# Nineteen Angstroms of Nothing Wasted: Reading a Binder Site on a Phage Head Decoration ProteinPlease disregard the title line above, which was a slip. The document starts here.

# Learning what a phage head decoration protein asks of a small binder

The target is a head decoration protein from Gammaproteobacteria, possibly one domain of a longer chain. Proteins of this family are best known from phages, where they sit on the outside of the capsid and help to stabilize it.

Target sequence: MPVMTEPVHAGEFIVSEGNNSISRELVELAADLTLLPGTILGKNTSTDVYGPLDPAADTGLQMAAGVLWDHVTTDATGGEGVIIARLAEVDQELLVWPEGITDEQKTTAVSELTSLDIILRTGEQG

The site combines several surfaces. A helix running through Thr107, Ser111, Thr114 and Ser115 offers mostly small, polar side chains. Beside it, Ile22, Leu87 and Ile119 provide greasy patches. Charges lie between them: Glu89 and Asp117 are negative, while Arg86 and Arg121 are positive.

The binder is a 66-residue minibinder.

Starting binder: SEAERERFIAHIVRIMREADELNEEFKREMPAPAANIERNKAERLADMRAELPPELVERILRRKAQ

This is the structural model for those sequences.
């Protein structure tokens, strides 16, 4: 269910990506979420369910695994969402980081996204 | 169209090359595991072969090697 139709929504954080959805993936999201485009996501490695990056987790959610493409809300049963999973350039300034994340934790997450060919741009060209 | 395919190939190759450069920098500056980088490269190739026509994959790989 689309949650919002505001002008600064789906994919605004994307500087570039592959064509024909090679960069995008439809994934399963955890229950009870309300997330903005550009939210950095981790993946629970036991269930393959995605959720907001959580540097304190030990389930796999502490490792950056993608970036949410559009607004998503999920109910108690969870839901599906589209993510940027690979081969894209994203605007670092438009990404949504978890509250309280440290600079060291950010650097780790950036290296994890880069290993997926997701490159963070620093606003050098806009 | 062929013009769109050429733009796509050039775009993918540019991203792959830049990510390779950044990954090499991360390997020198951090204890980032090289195994993760190599695994992600293999998964990317598998994803491309599963989702793209074989001819397009070969063009991407050939262009990247240049």
């Amino acid at each position: 269910m689309p949650v919002m139709t505001e002008p600064v929504h789906a994919g605004e954080f994307i500087v570039s990506e592959g064509n024909n959805s090679i960069s995008r993936e439809l994934v399963e999201l955890a229950a009870d979420l309300t997330l903005l485009p550009g939210t950095i996501l981790g993946k629970n490695t036991s269930t393959d369910v995605y959720g907001p990056l959580d540097p304190a987790a030990d389930t796999g959610l502490q490792m950056a695994a993608g970036v949410l493409w559009d607004h998503v809300t999920t109910d108690a049963t969870g839901g599906e969402g589209v993510i940027i999973a690979r081969l894209a350039e994203v605007d670092q300034e438009l990404l949504v980081w978890p509250e309280g994340i440290t600079d060291e934790q950010k650097t780790t997450a950036v290296s994890e996204l880069t290993s997926l060919d997701i490159i963070l741009r620093t606003g050098e060209q806009g | 169209s062929e013009a769109e395919r050429e733009r796509f190939i050039a775009h993918i190759v540019r991203i792959m090359r830049e990510a390779d450069e950044l990954n090499e920098e991360f390997k020198r500056e951090m204890p980032a595991p090289a195994a993760n980088i190599e695994r992600n490269k293999a998964e990317r190739l598998a994803d491309m072969r599963a989702e793209l026509p074989p001819e397009l994959v070969e063009r991407i790989l050939r262009r990247k090697a240049q």

Its first helix supplies most of the contacts. Phe8 rests against the target's Gly18, Asn19 and Ile22, Leu22 reaches Thr114 and Ile119, and Phe26 covers Val110, Ser111 and Thr114. Arg14 pairs with Glu89, and Glu18 with Arg121. From the second helix, Ile37 and Asn40 meet Ser115, and Arg44 forms a salt bridge with Asp117.

A structure prediction model produced both the structures and the outcomes below; none were measured, and whether any of these designs really binds is unknown. Each step makes one or two swaps in the current lead, the best design so far.

Step 1. What does proline in place of Ile12 do, in the first helix? Result: the swap is predicted to be strongly deleterious, so the lead stays as it was. Ile12 rests on the target's Gly18, but with proline the model finds no reliable placement for the binder. A likely reason is that proline disrupts helices, and this helix carries much of the interface.

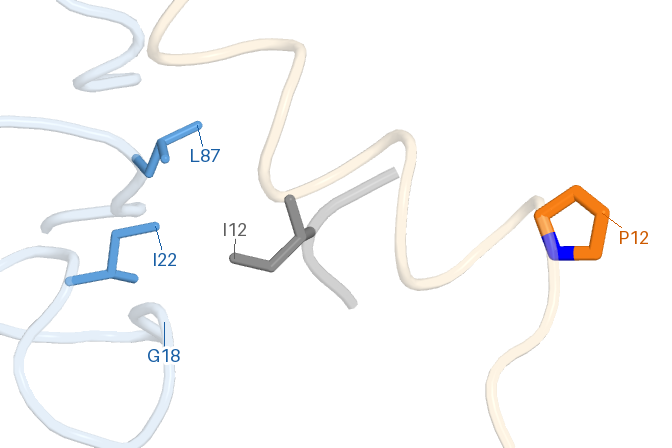
Proline in place of Ile12, with the old side chain gray, the new one orange and the target's Gly18, Ile22 and Leu87 blue, laid onto the earlier design's pose. The close-ups each come from a single predicted structure, whose polar contacts are dashed; only those that persist from model to model count as bonds in the text.

Step 2. What if glutamine takes the place of Met16, one helical turn further along? Result: this is predicted to strengthen binding, and glutamine is carried forward in a new current lead. Met16 only grazes the target's Leu87. Gln16 lies against Leu87 and also hydrogen-bonds to Asp117, which may be the benefit of a polar amide here. The gain comes despite two losses: Asn40's hydrogen bond to the backbone of Ser115, and Arg44's contact with Leu87.

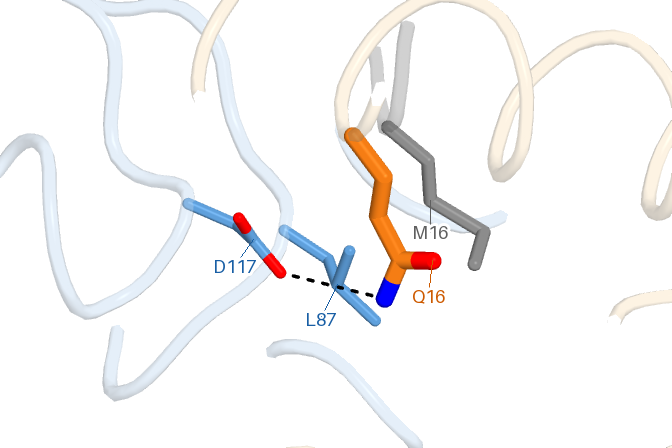
Glutamine in place of Met16, beside the target's Leu87 and Asp117.

Step 3. How does the lead respond to two swaps together, phenylalanine in place of His11 on the first helix and arginine in place of Ala42 on the second? Result: the pair is predicted to stabilize the complex, and both swaps join the current lead. His11 hydrogen-bonds to the target's Ser16 and to the backbone of Glu17. Phe11 gives up both bonds and instead spreads over Ser16, Glu17, Gly18 and Leu87. Its broad, greasy ring may suit Leu87, but residue 42 has no steady target contact before or after, and the pair cannot show how the credit divides.

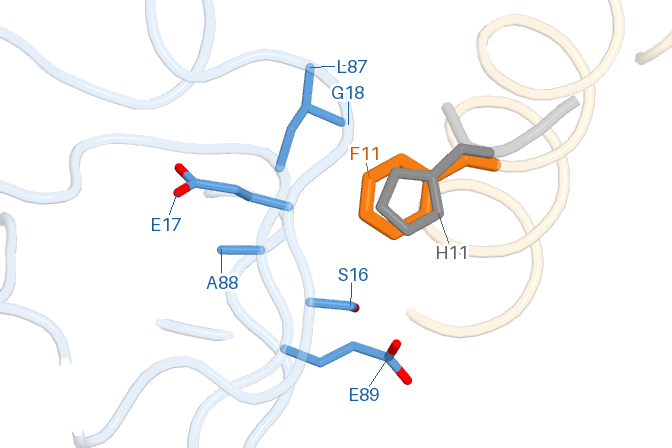
Phenylalanine in place of His11, near the target's Ser16, Glu17, Gly18, Leu87, Ala88 and Glu89.

Step 4. Can phenylalanine stand in for Leu22, toward the far end of the first helix? Result: it is predicted to weaken binding severely, and the lead keeps leucine. Leu22 touches the target's Thr114, whereas Phe22 has no steady contact and the whole binder shifts. Phe26 loses Thr114 and Asn23 loses Ser115 as well. The larger ring may simply not fit where leucine does.

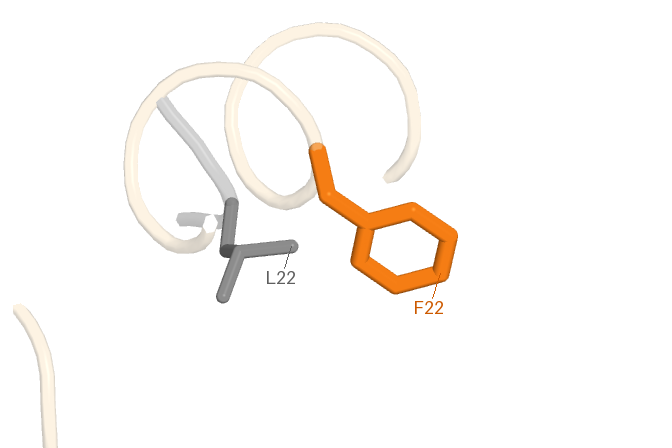
Phenylalanine in place of Leu22, with the old binder laid onto the new pose and no target residue close enough to be drawn.

Step 5. What follows from asparagine in place of Arg14 together with lysine in place of Ala19, both on the first helix? Result: a large loss is predicted, and neither swap is kept. Arg14 forms a salt bridge with the target's Glu89, though it also sits near the like-charged Arg121, and Ala19 nestles against Asp117. With both changed, no dependable pose emerges. Neutral asparagine cannot replace the salt bridge, which may contribute, but the two effects cannot be separated.

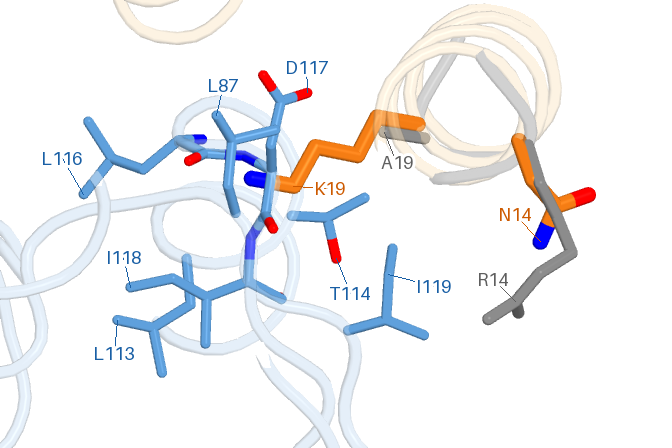
Asparagine in place of Arg14 and lysine in place of Ala19, laid onto the earlier pose, with target residues including Leu87, Thr114, Asp117 and Ile119.

Step 6. Does aspartate in place of Glu18, a shorter side chain with the same charge, change anything? Result: the swap is predicted to be neutral, and the lead keeps glutamate. Both side chains pair with the target's Arg121, and both lie near the like-charged Glu89. Aspartate loses the contact with Ile119. The preserved charge probably explains why so little changes.

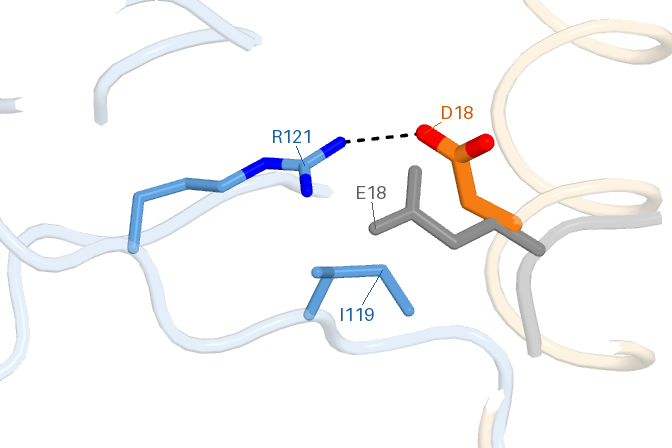
Aspartate in place of Glu18, near the target's Ile119 and Arg121.

Step 7. What do proline in place of Phe8, early in the first helix, and isoleucine in place of Leu52, in the loop after the second, do together? Result: the pair is predicted to be highly deleterious, and the lead is unchanged. Phe8 covers the target's Gly18, Asn19 and Ile22, and Leu52 also meets Ile22. Neither replacement gets a trustworthy position. Proline's poor fit within a helix is a plausible factor, but this pair alone cannot assign the blame.

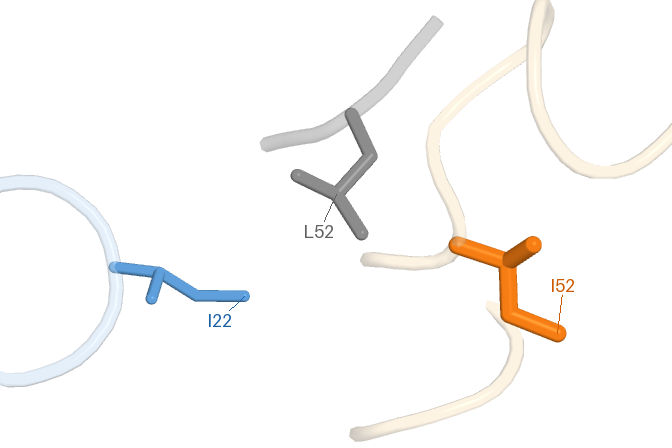
Isoleucine in place of Leu52, laid onto the earlier pose beside the target's Ile22.

Step 8. How much is lost when alanine replaces Phe26, near the end of the first helix, and leucine replaces Met30, in the loop that follows? Result: almost nothing; the pair is predicted to be neutral, and the lead stays put. Yet Phe26 lies over the target's Val110, Ser111 and Thr114, while Ala26 only brushes Ser111. Leu30 loses Met30's contact with Thr107, and Phe8 and Asn23 lose contacts too. The contacts do not explain why the outcome holds steady.

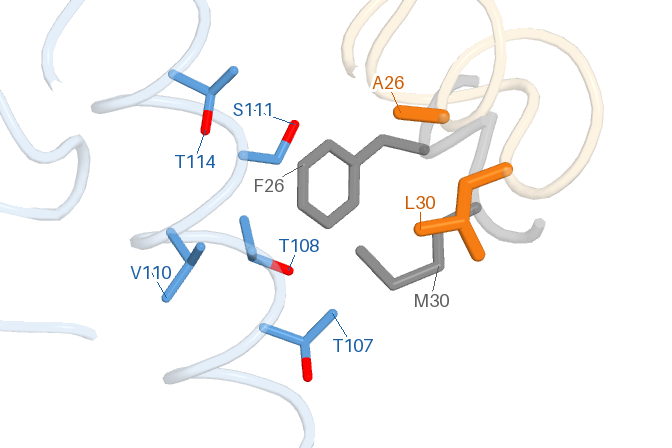
Alanine in place of Phe26 and leucine in place of Met30, near the target's Thr107, Thr108, Val110, Ser111 and Thr114.

Step 9. What does isoleucine in place of Leu52 do on its own? Result: it is predicted to destabilize the complex badly, so leucine remains. Leu52 touches the target's Ile22; Ile52 has no steady contact. Both side chains are greasy and equal in size, so the difference in branching may matter. This swap alone is enough for a large loss, which leaves the effect of proline at residue 8 unresolved.

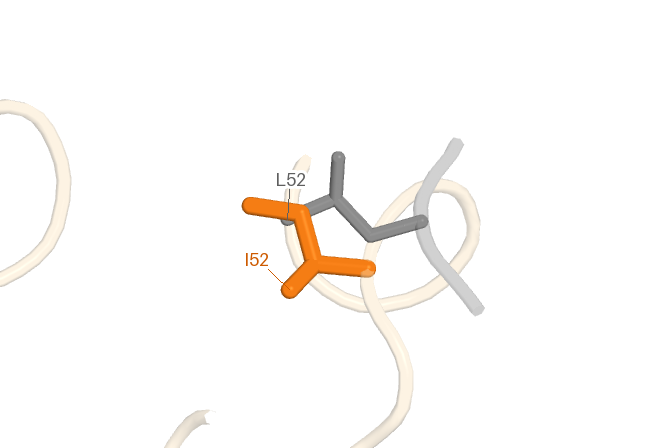
Isoleucine in place of Leu52, with the old binder laid onto the new pose and no target residue close enough to be drawn.

Step 10. Can proline replace Arg44 in the second helix? Result: the swap is predicted to weaken binding, and arginine stays in the lead. Arg44 holds the target's Asp117 in a salt bridge, while Pro44 barely meets it. Having no charge, proline cannot form that pairing, a probable part of the loss. Arg39 gains a contact with Met63, but Phe8 loses Asn19.

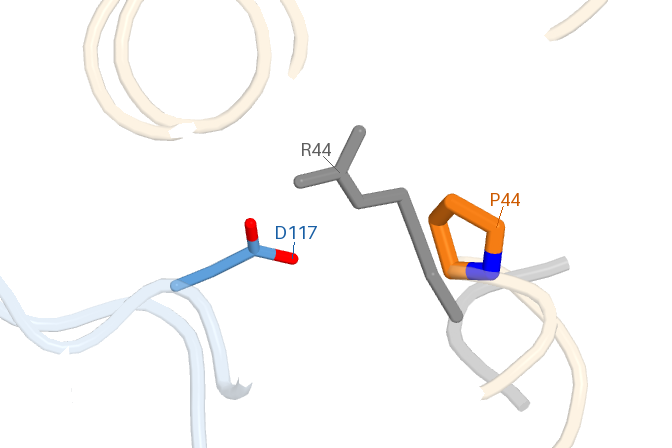
Proline in place of Arg44, near the target's Asp117.

Step 11. Would lysine do better in place of Arg44, since it keeps the positive charge? Result: no; a severe loss is predicted, and arginine is retained. The salt bridge to the target's Asp117 is the contact at stake, and with lysine the model offers no pose to rely on. Positive charge alone therefore seems insufficient here. The contacts do not show why lysine fares worse than proline.

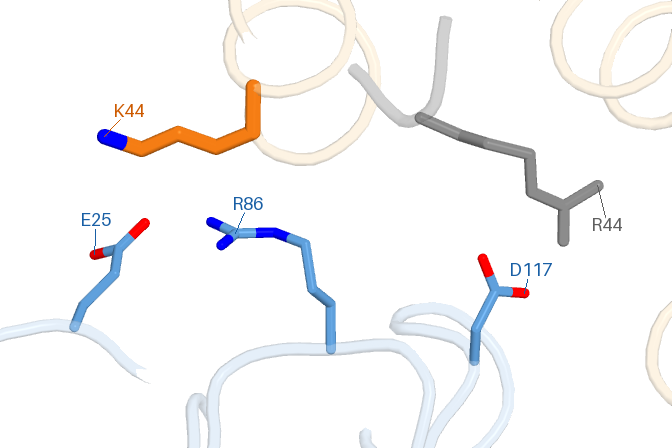
Lysine in place of Arg44, laid onto the earlier pose near the target's Glu25, Arg86 and Asp117.

Step 12. What happens when aspartate replaces Glu18 and glutamine replaces Phe26, both on the first helix? Result: the pair is predicted to be neutral, and neither swap is carried forward. Asp18 keeps the salt bridge with the target's Arg121 but loses Ile119. Gln26 keeps Ser111 and gives up Val110 and Thr114, while Phe8 loses Asn19. A polar side chain at residue 26 appears tolerable in this pairing, though the contacts do not say why.

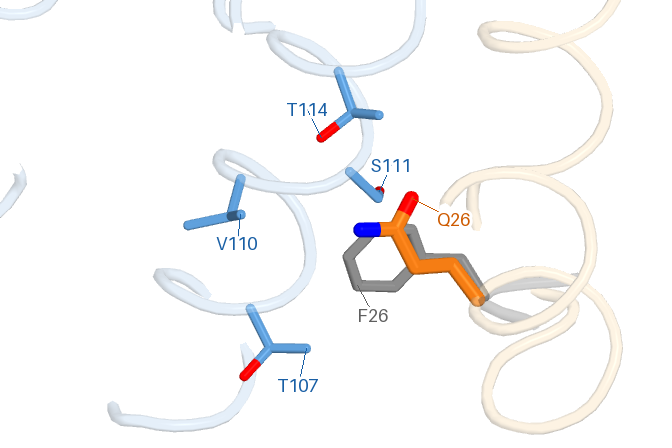
Glutamine in place of Phe26, near the target's Thr107, Val110, Ser111 and Thr114.

Step 13. Does arginine in place of Lys41, on the second helix, make a difference? Result: it is predicted to be beneficial, and arginine enters the new current lead. Both side chains are positively charged, and each only skims the target's Ser115. No other contact changes, so the contacts leave this gain unexplained.

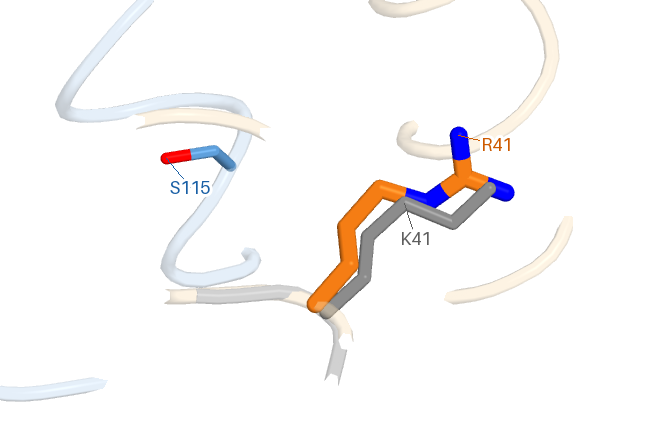
Arginine in place of Lys41, beside the target's Ser115.

Step 14. What if aspartate replaces Asn40, next door on the second helix? Result: this is predicted to be deleterious, and asparagine stays. Both side chains hydrogen-bond to the target's Ser115 and lie against Ser115 and Leu116. The only listed loss is Asn23's contact with Ser115. The swap does add a negative charge, which may suit this spot less well than a neutral amide.

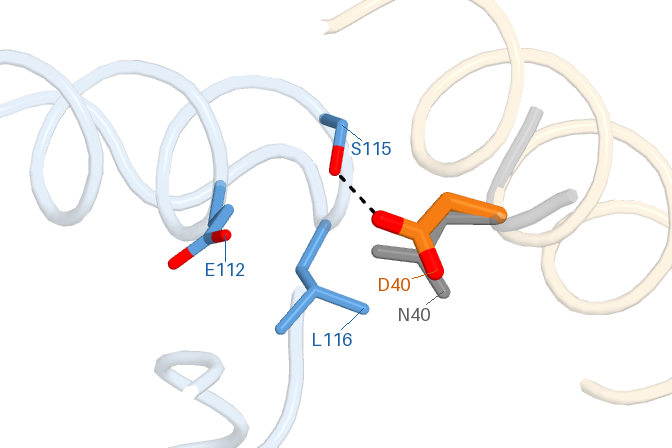
Aspartate in place of Asn40, near the target's Glu112, Ser115 and Leu116.

Step 15. Can the loop residue Leu52 be exchanged for lysine? Result: a large weakening of binding is predicted, and the lead keeps leucine. Lys52 still touches the target's Ile22, as Leu52 does, but Glu51 loses Ile22 and Asn36 loses Met63. A charged side chain is a poor match for a greasy neighbour, which may contribute. Isoleucine's earlier failure suggests that greasiness alone is not enough either.

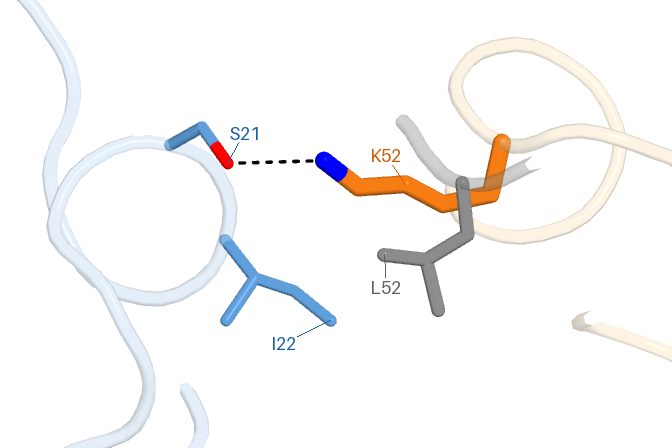
Lysine in place of Leu52, near the target's Ser21 and Ile22.

Step 16. What do valine in place of Ala19 and tyrosine in place of Leu22 bring to the first helix? Result: together they are predicted to destabilize the complex, and both are dropped. Val19 adds the target's Thr114 and Ile119 to Ala19's contact with Asp117. Tyr22 gains a hydrogen bond to Ser111 but loses Ile119, and Asn23 loses Thr114 and Ser115. The new contacts evidently do not compensate, and the pair does not show which swap costs more.

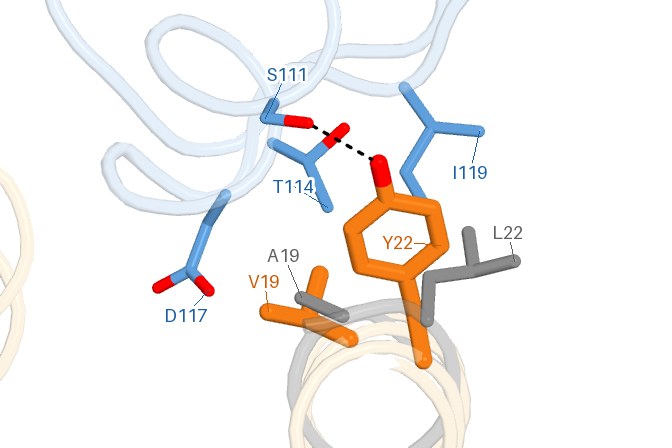
Valine in place of Ala19 and tyrosine in place of Leu22, near the target's Ser111, Thr114, Asp117 and Ile119.

Step 17. Is isoleucine an adequate substitute for Leu22? Result: it is predicted to weaken binding, so leucine holds its place. Leu22 touches the target's Thr114 and Ile119; Ile22 in the binder keeps only Thr114. Phe26 trades Thr114 for Thr107. Since the two side chains are equally greasy, shape may be what counts.

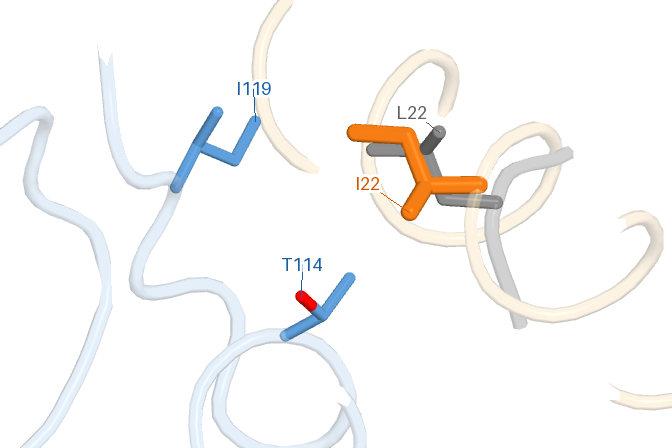
Isoleucine in place of Leu22, near the target's Thr114 and Ile119.

Step 18. How does the second helix take arginine in place of Ile37? Result: very poorly; the swap is predicted to be strongly deleterious, and isoleucine remains. Ile37 rests on the target's Ser111 and Ser115, but Arg37 finds no steady contact and the binder shifts. Phe11 and Gln16 lose Leu87, and Ala19 loses Asp117. A long, charged side chain probably cannot occupy the place of a compact, greasy one.

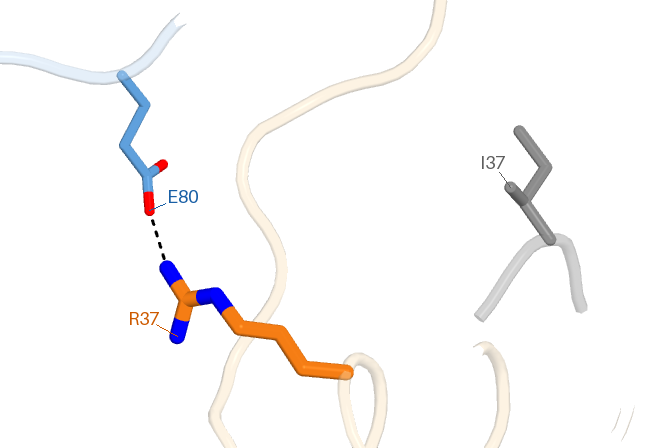
Arginine in place of Ile37, with the old binder laid onto the new pose and the target's Glu80 drawn.

Step 19. What if arginine replaces Glu18 while tyrosine replaces Leu22? Result: the pair is predicted to be deleterious, and the lead is unchanged. Glu18's salt bridge with the target's Arg121 disappears, as expected when the charge is reversed, and Arg18 lies against Ile119 instead. Tyr22 keeps Thr114 but loses Ile119, while Ala19 gains Thr114. Either swap could be responsible.

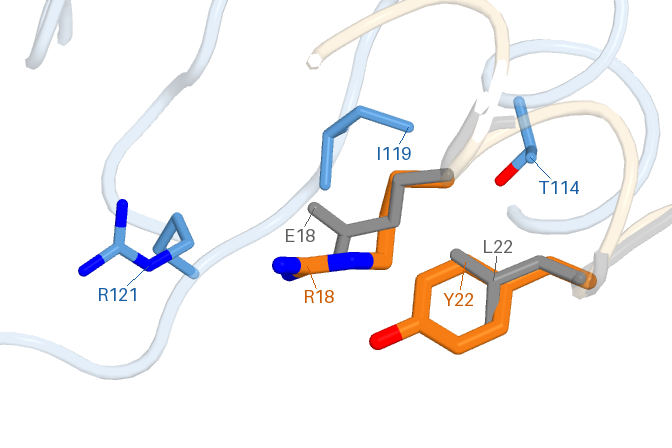
Arginine in place of Glu18 and tyrosine in place of Leu22, near the target's Thr114, Ile119 and Arg121.

The best design overall is therefore the lead from step 13, with Phe11, Gln16, Arg41 and Arg42. It is predicted to be a large improvement on the starting binder.

Final binder: SEAERERFIAFIVRIQREADELNEEFKREMPAPAANIERNRRERLADMRAELPPELVERILRRKAQ

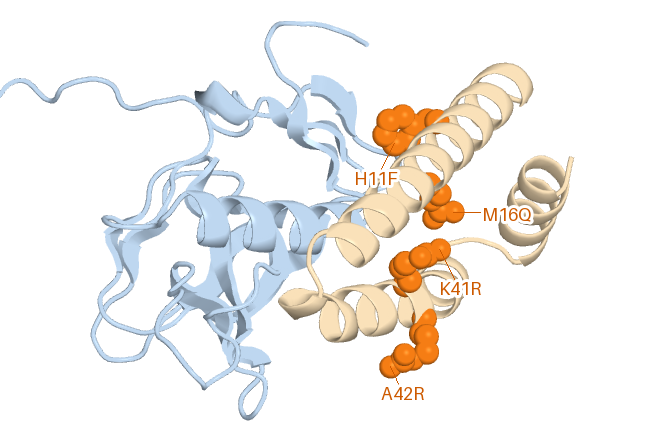
The whole final complex, with the target pale blue, the binder pale orange and the side chains that differ from the start shown as orange spheres.

What does this target want from a binder? The predictions favor a first helix that stays intact, with glutamine at residue 16 to meet Leu87 and Asp117. Phenylalanine at residue 11 is promising over Ser16 to Gly18 and Leu87, though it was tested only alongside Arg42. Leucine is the best choice tried at residue 22, beside Thr114 and Ile119: phenylalanine and isoleucine each do worse alone, and tyrosine does worse in two pairs.

On the second helix, the predictions favor compact, greasy isoleucine at residue 37, neutral asparagine at residue 40 against Ser115, and arginine at residue 44 facing Asp117. Arginine also helps at residue 41, for reasons the contacts do not reveal. In the loop beyond, leucine at residue 52 suits Ile22 better than isoleucine or lysine.

Some positions look more forgiving. Aspartate can replace Glu18 with little change, and residue 26 accepts alanine or glutamine, although only in pairs with other swaps. The things to avoid are proline at residue 12 or 44, arginine at residue 37, and the assumption that a similar side chain will do: lysine for Arg44 and isoleucine for Leu52 are both predicted to be costly. Changing Arg14 and Ala19 together is also unfavorable, with the cause still open.